A lone phenylalanine sits in a loop at this site on a bacterial transcriptional regulator, beside a helical surface that mixes glutamates with hydrophobic side chains. The binder is a nanobody. All structures and binding outcomes described here come from computation, with none measured.

Target sequence: MPTISMFYGILVLMFYRDNRRHHLPHIHVRYQGVEAAIAIDDGRIFDGELPPKQLKMVQAWIEIHKEELMVDWELAVNGEDPFRIAPLQ

Starting nanobody: QLQLVESGGGLVQAGGSMRLSCAASRNFILNYMGWHRQAPGKQRELVAKIYKDRTAYADSVKGRFTISRDNTKNTVYLQMNSLKVEDTAVYYCAAILKSDLQMYWGQGTQVTVSS

Predicted starting complex, target first:
């Protein structure tokens, strides 16, 4: 399960071949014992939870890096390692 | 439709060099480009990949192979130096097209390294 970024205590991951349960391109996020699955297209949580402040930071990061996240998603669903993405600054 | 065409393969002696090229059939904008290979009886494996200014290589080819791209020609290259018999395989070009963000594959080019 590759880590693709980390910022402000937030760990961002992308699972290999993780299109089985959900067809939407998405990331997984971990923060202080909570986890969420977040859609890349609009930043909505569709599984789990994340505190509001961290959700806003992840949503901003998604918008900044959306094209790169979609490239990583295509690599991951094909079983390839995604590239690491710059953290939110 | 996007077509990827590999060229530059062939027969080479061990220790030799070879450069593979992969060109898109039209002026498509490509985000990711990569080289994979499949040896007889083995699974296809990543050799080298490039996205923007970032590259990565399989451990078996690090220091010997170099991936590069020429965005003005919409072409990706694989420079293969110090070739070994174990590098014998069909080499495939892969790319992710910017407009649909799907992966496309070429037909492959044979590289044969003789001792």

Numbering runs sequentially along each chain, without an antibody scheme. Every swap is made in the nanobody, on the best design so far, called the template.

What does L101F do in CDR3? The variant ranks better and becomes the template. Leucine touches only target M70, whereas phenylalanine also reaches E67 and V71. The broad ring probably helps by covering more of the helix.

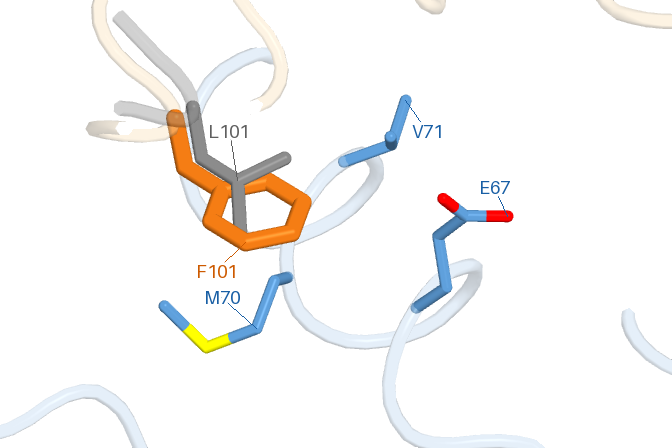
L101F, with the old side chain in gray, the new one in orange and target E67, M70 and V71 in blue. The close-ups each come from a single predicted structure, whose polar contacts are dashed; the text follows the consensus of the predictions, so the two can differ.

How does a positive charge fare there, with F101R? Predicted affinity is far lower. Arginine keeps target M70 but loses E67 and V71, although binder Y32 picks up V71. With no salt bridge formed, the charge seems a poor trade for the ring.

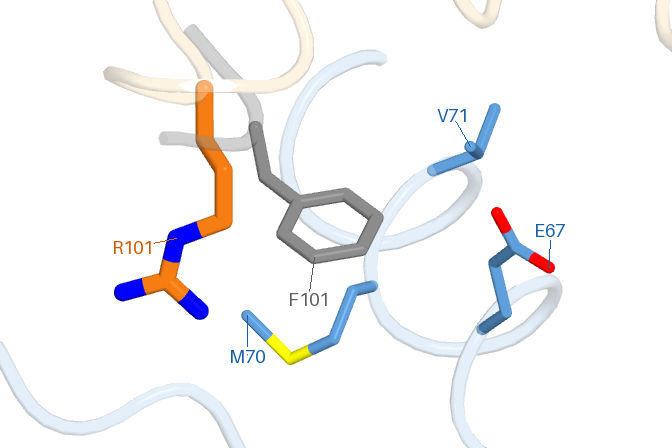
F101R beside target E67, M70 and V71.

What about the larger ring of F101W? It underperforms in silico. Tryptophan meets target E67, M70 and V71 just as phenylalanine does, so the contacts do not explain the drop.

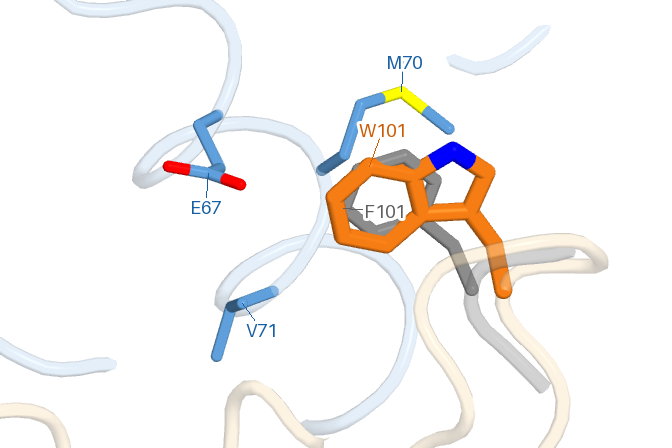
F101W against target E67, M70 and V71.

What happens when Y32N in CDR1 joins I96L in CDR3? The pair ranks worse. Tyrosine lies against target L75 and F83, while asparagine only grazes V71. Isoleucine covers target V71, E74 and L75, while leucine meets M70.

The nanobody shifts, bringing its H36 and L46 to target E74 and N78 but losing hydrogen bonds to E80 and D81. Either swap could be responsible.

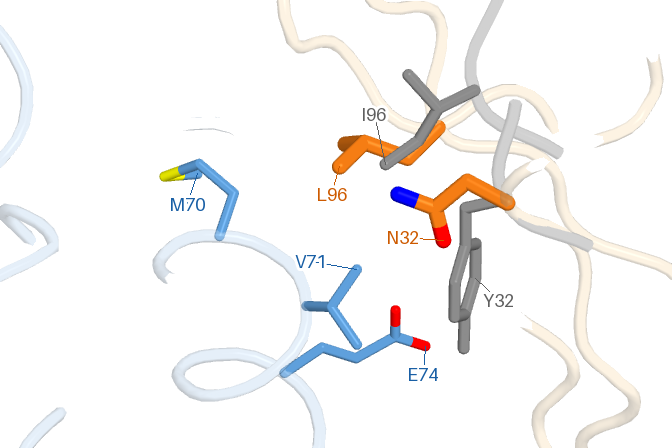
Y32N and I96L near target M70, V71 and E74, with the old binder laid onto the new pose.

And I96A on its own? It ranks far worse, and the nanobody can no longer be placed reliably. Alanine's methyl group is presumably too small to replace isoleucine against target V71, E74 and L75.

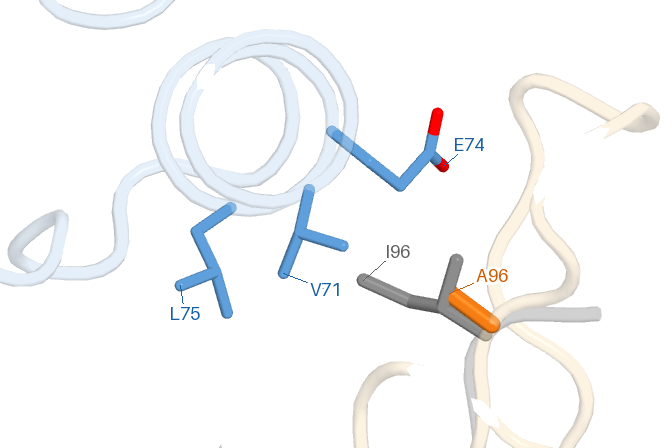
I96A with target V71, E74 and L75.

How do K52R and R54Q act together in CDR2? They are predicted to boost binding, and both enter the template. At 52, lysine only brushes target E67, whereas arginine forms salt bridges with E67 and E68. At 54, glutamine stays against target F83 but gives up a salt bridge to E68 and a hydrogen bond to the R84 backbone.

Arginine's broad charged tip suits neighboring glutamates and may outweigh those losses, though neither swap is tested alone.

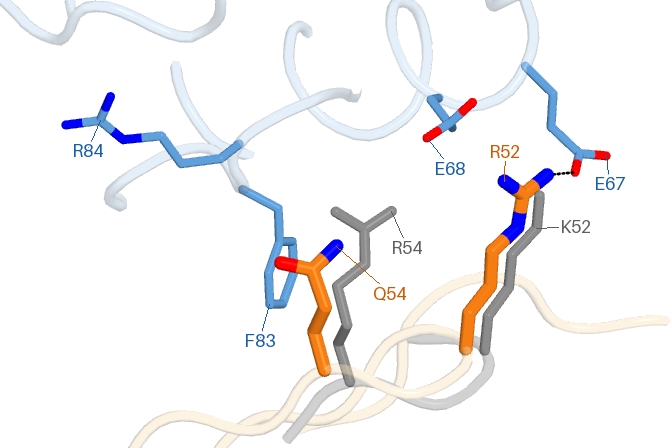
K52R and R54Q among target E67, E68, F83 and R84.

What does F101L do on this new template? Predicted affinity is lower. Leucine retains target M70 and lets go of E67 and V71, mirroring the first comparison.

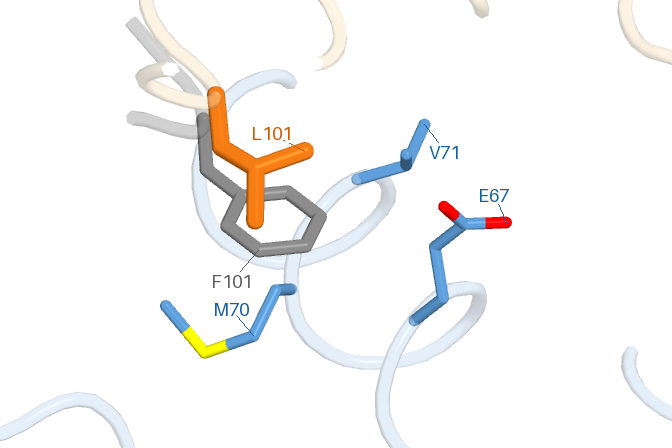
F101L beside target E67, M70 and V71.

How does CDR2 respond to Y51I? The variant ranks worse. Isoleucine preserves the hydrophobic contacts with target V71 and F83 but misses E68, while binder K98 settles against target E67. Tyrosine's reach across both helix and loop appears useful.

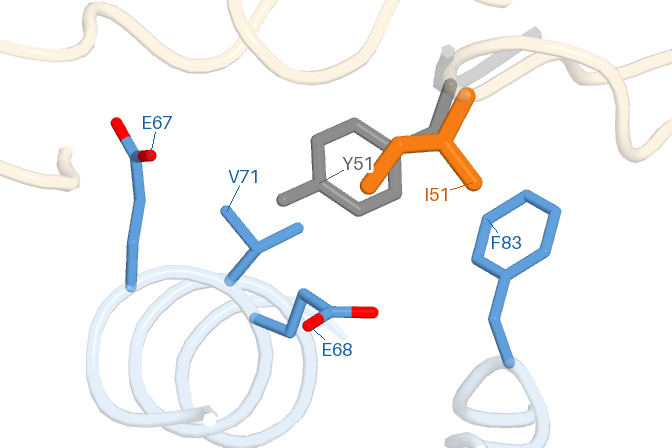
Y51I with target E67, E68, V71 and F83.

What if F101L comes with M103L? The variant underperforms heavily in silico. Position 101 again keeps only target M70. Leucine at 103, like methionine, touches target E74 and N78 and hydrogen-bonds to E74 through its backbone. The drop exceeds that of F101L alone, suggesting a cost from M103L that its contacts do not reveal.

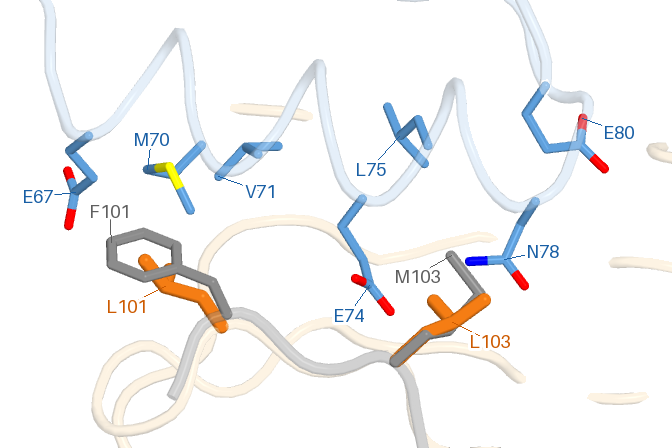
F101L and M103L along target E67, M70, V71, E74 and N78.

Where does Y51N with F101M land? It ranks far worse. Asparagine holds target F83 but loses E68 and V71, and methionine holds M70 and V71 but loses E67. Binder M103 also loses its hydrogen bond to target E74 and its contact with N78. Removing both rings probably thins the packing, though their shares cannot be separated.

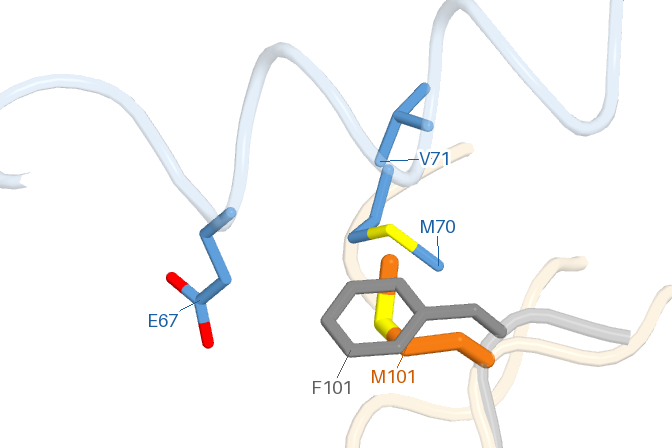
The F101M swap of this pair, with target E67, M70 and V71.

What comes of the small, polar swap F101S? It is predicted to diminish binding. Serine still touches target M70 but seems too short to reach E67 and V71.

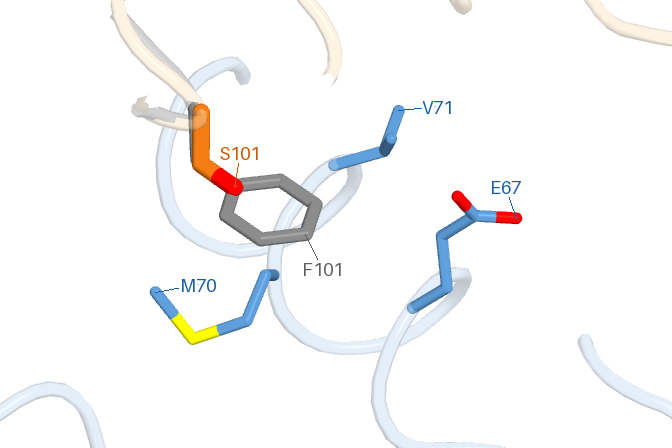
F101S near target E67, M70 and V71.

How about Y32N combined with F101W? Predicted affinity is much lower. Tryptophan keeps phenylalanine's partners, but asparagine only skims target V71, L75 and F83. Binder K49 gains a salt bridge to target E80, while binder R52 packs less against E68. F101W alone costs less on an earlier template, which hints that the Y32 ring matters against target L75 and F83.

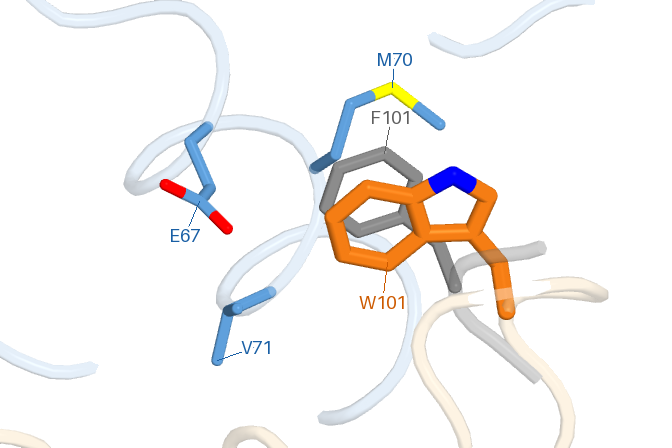
The F101W swap of this pair, with target E67, M70 and V71.

What follows from Y51W with F101M? The combination ranks far worse. Tryptophan retains target E68, V71 and F83, while methionine loses E67, which now hydrogen-bonds to binder N31. These modest changes leave the size of the drop unexplained.

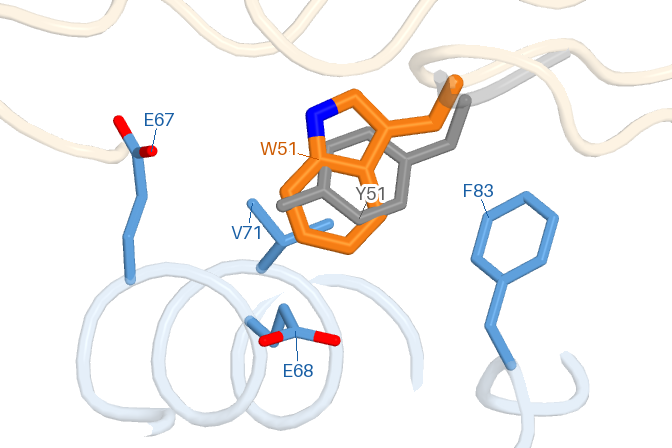
The Y51W swap of this pair, with target E67, E68, V71 and F83.

And Y51P with Q54M? This variant strongly underperforms in silico, with no dependable binding arrangement. In the template, both positions rest on target F83. Proline removes the aromatic ring and constrains the backbone, so it may distort CDR2, but Q54M could contribute too.

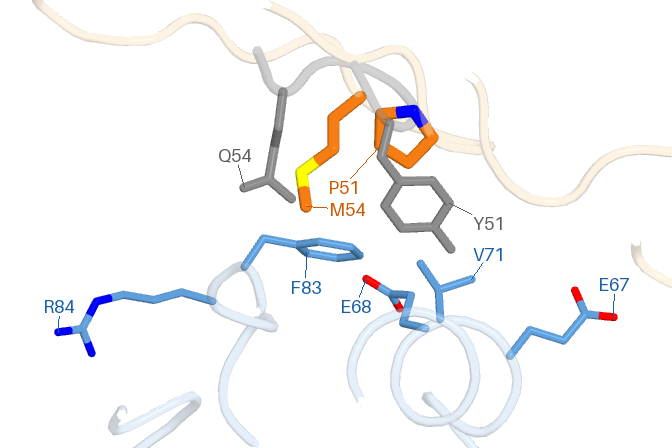
Y51P and Q54M with target E67, E68, V71, F83 and R84.

How does the branched side chain of F101V compare? It ranks worse. Valine reaches only target M70. Binder N31 trades its contact with target V71 for a hydrogen bond to E67, and binder I96 loses target L75. Being hydrophobic is apparently not enough at 101.

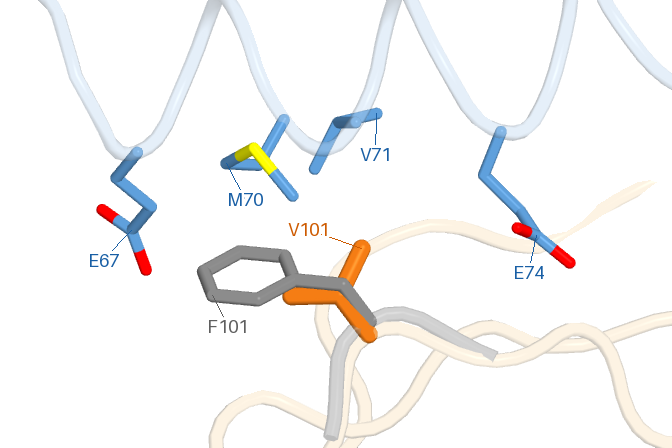
F101V beside target E67, M70, V71 and E74.

What if Q102Y accompanies F101V? Predicted affinity is far lower than the template's. Valine touches target M70 and E74 but misses E67 and V71, and tyrosine at 102 has as little contact with E74 as glutamine does. Comparison with F101V alone suggests that Q102Y adds a penalty, for reasons the contacts leave unclear.

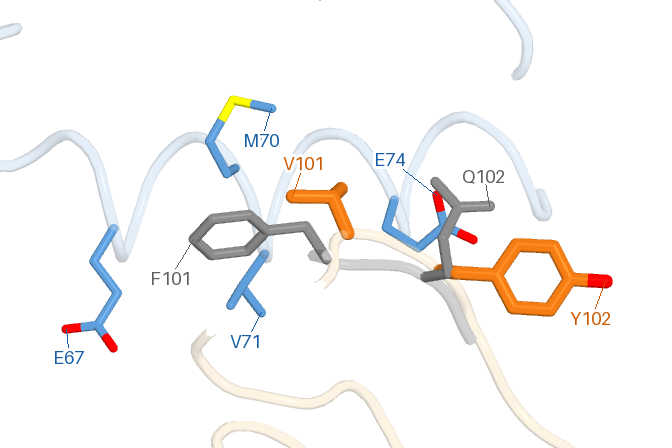
F101V and Q102Y near target E67, M70, V71 and E74.

What do Y51K and F101Y do together? They are predicted to diminish binding. Tyrosine at 101 keeps phenylalanine's partners. Lysine at 51 stays on target F83 and forms a salt bridge with E68, but loses V71. Meanwhile, binder R52 loses its bridges to target E67 and E68, so the new charge may be competing with its neighbor.

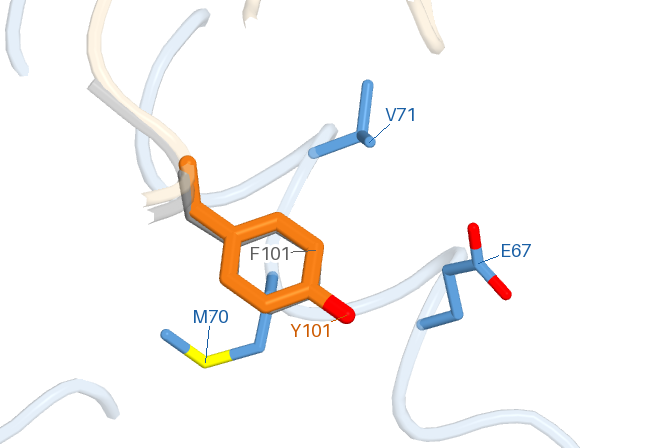
The F101Y swap of this pair, with target E67, M70 and V71.

What does N31L do in CDR1? The variant ranks far better and becomes the template. Asparagine touches target V71, while leucine lies against both V71 and E67. A nonpolar side chain plausibly suits the valine and the glutamate's carbon stem. Nearby changes may help too: binder Y32 now packs against target E80, binder K49 forms a salt bridge with it, and binder Y51 hydrogen-bonds to target E67.

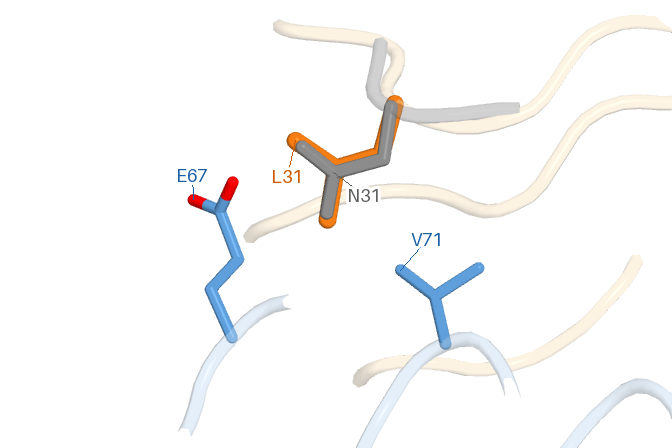
N31L against target E67 and V71.

With L31 in place, how does F101L fare? It ranks worse, so phenylalanine stays. In this template the ring touches target E67 and M70. Leucine keeps only M70, and the salt bridge from binder K49 to target E80 disappears.

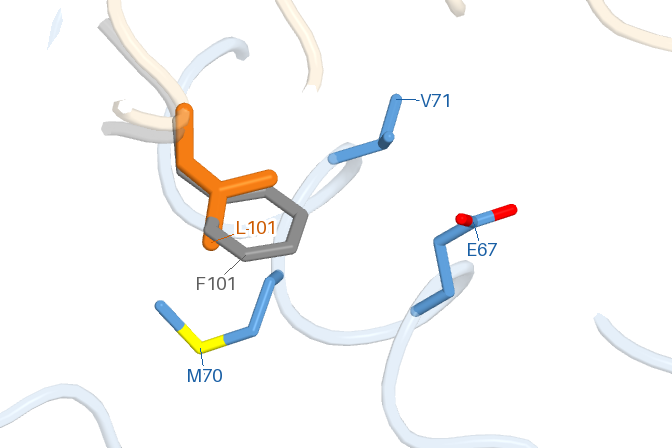
F101L with target E67, M70 and V71.

The best design overall carries N31L, K52R, R54Q and L101F, and its predicted affinity is far higher than that of the start.

Final nanobody: QLQLVESGGGLVQAGGSMRLSCAASRNFILLYMGWHRQAPGKQRELVAKIYRDQTAYADSVKGRFTISRDNTKNTVYLQMNSLKVEDTAVYYCAAILKSDFQMYWGQGTQVTVSS

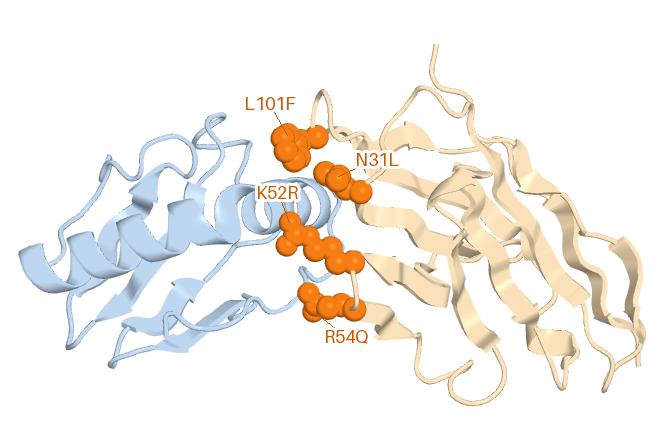
The final complex, with the target in pale blue, the binder in pale orange and side chains that differ from the start as orange spheres.

Against this target, the predictions favor fitted hydrophobic side chains along the helix: leucine at binder position 31 and isoleucine at 96 around target V71, and phenylalanine at 101 over target E67 and M70. They favor tyrosines at 32 and 51, each spanning the helix and the loop's F83. Positive charges answer the target's glutamates, with binder R52 facing E67 and E68, binder K98 facing E67, and binder K49 facing E80. R52 is supported only in combination with Q54, and binder Q102 and M103 appear best kept.

The predictions argue against shrinking position 96, replacing either tyrosine, or crowding R52 with a lysine at 51. At 101, smaller, larger and charged replacements all rank below phenylalanine, which suggests that this surface rewards a matching shape more than added bulk or charge.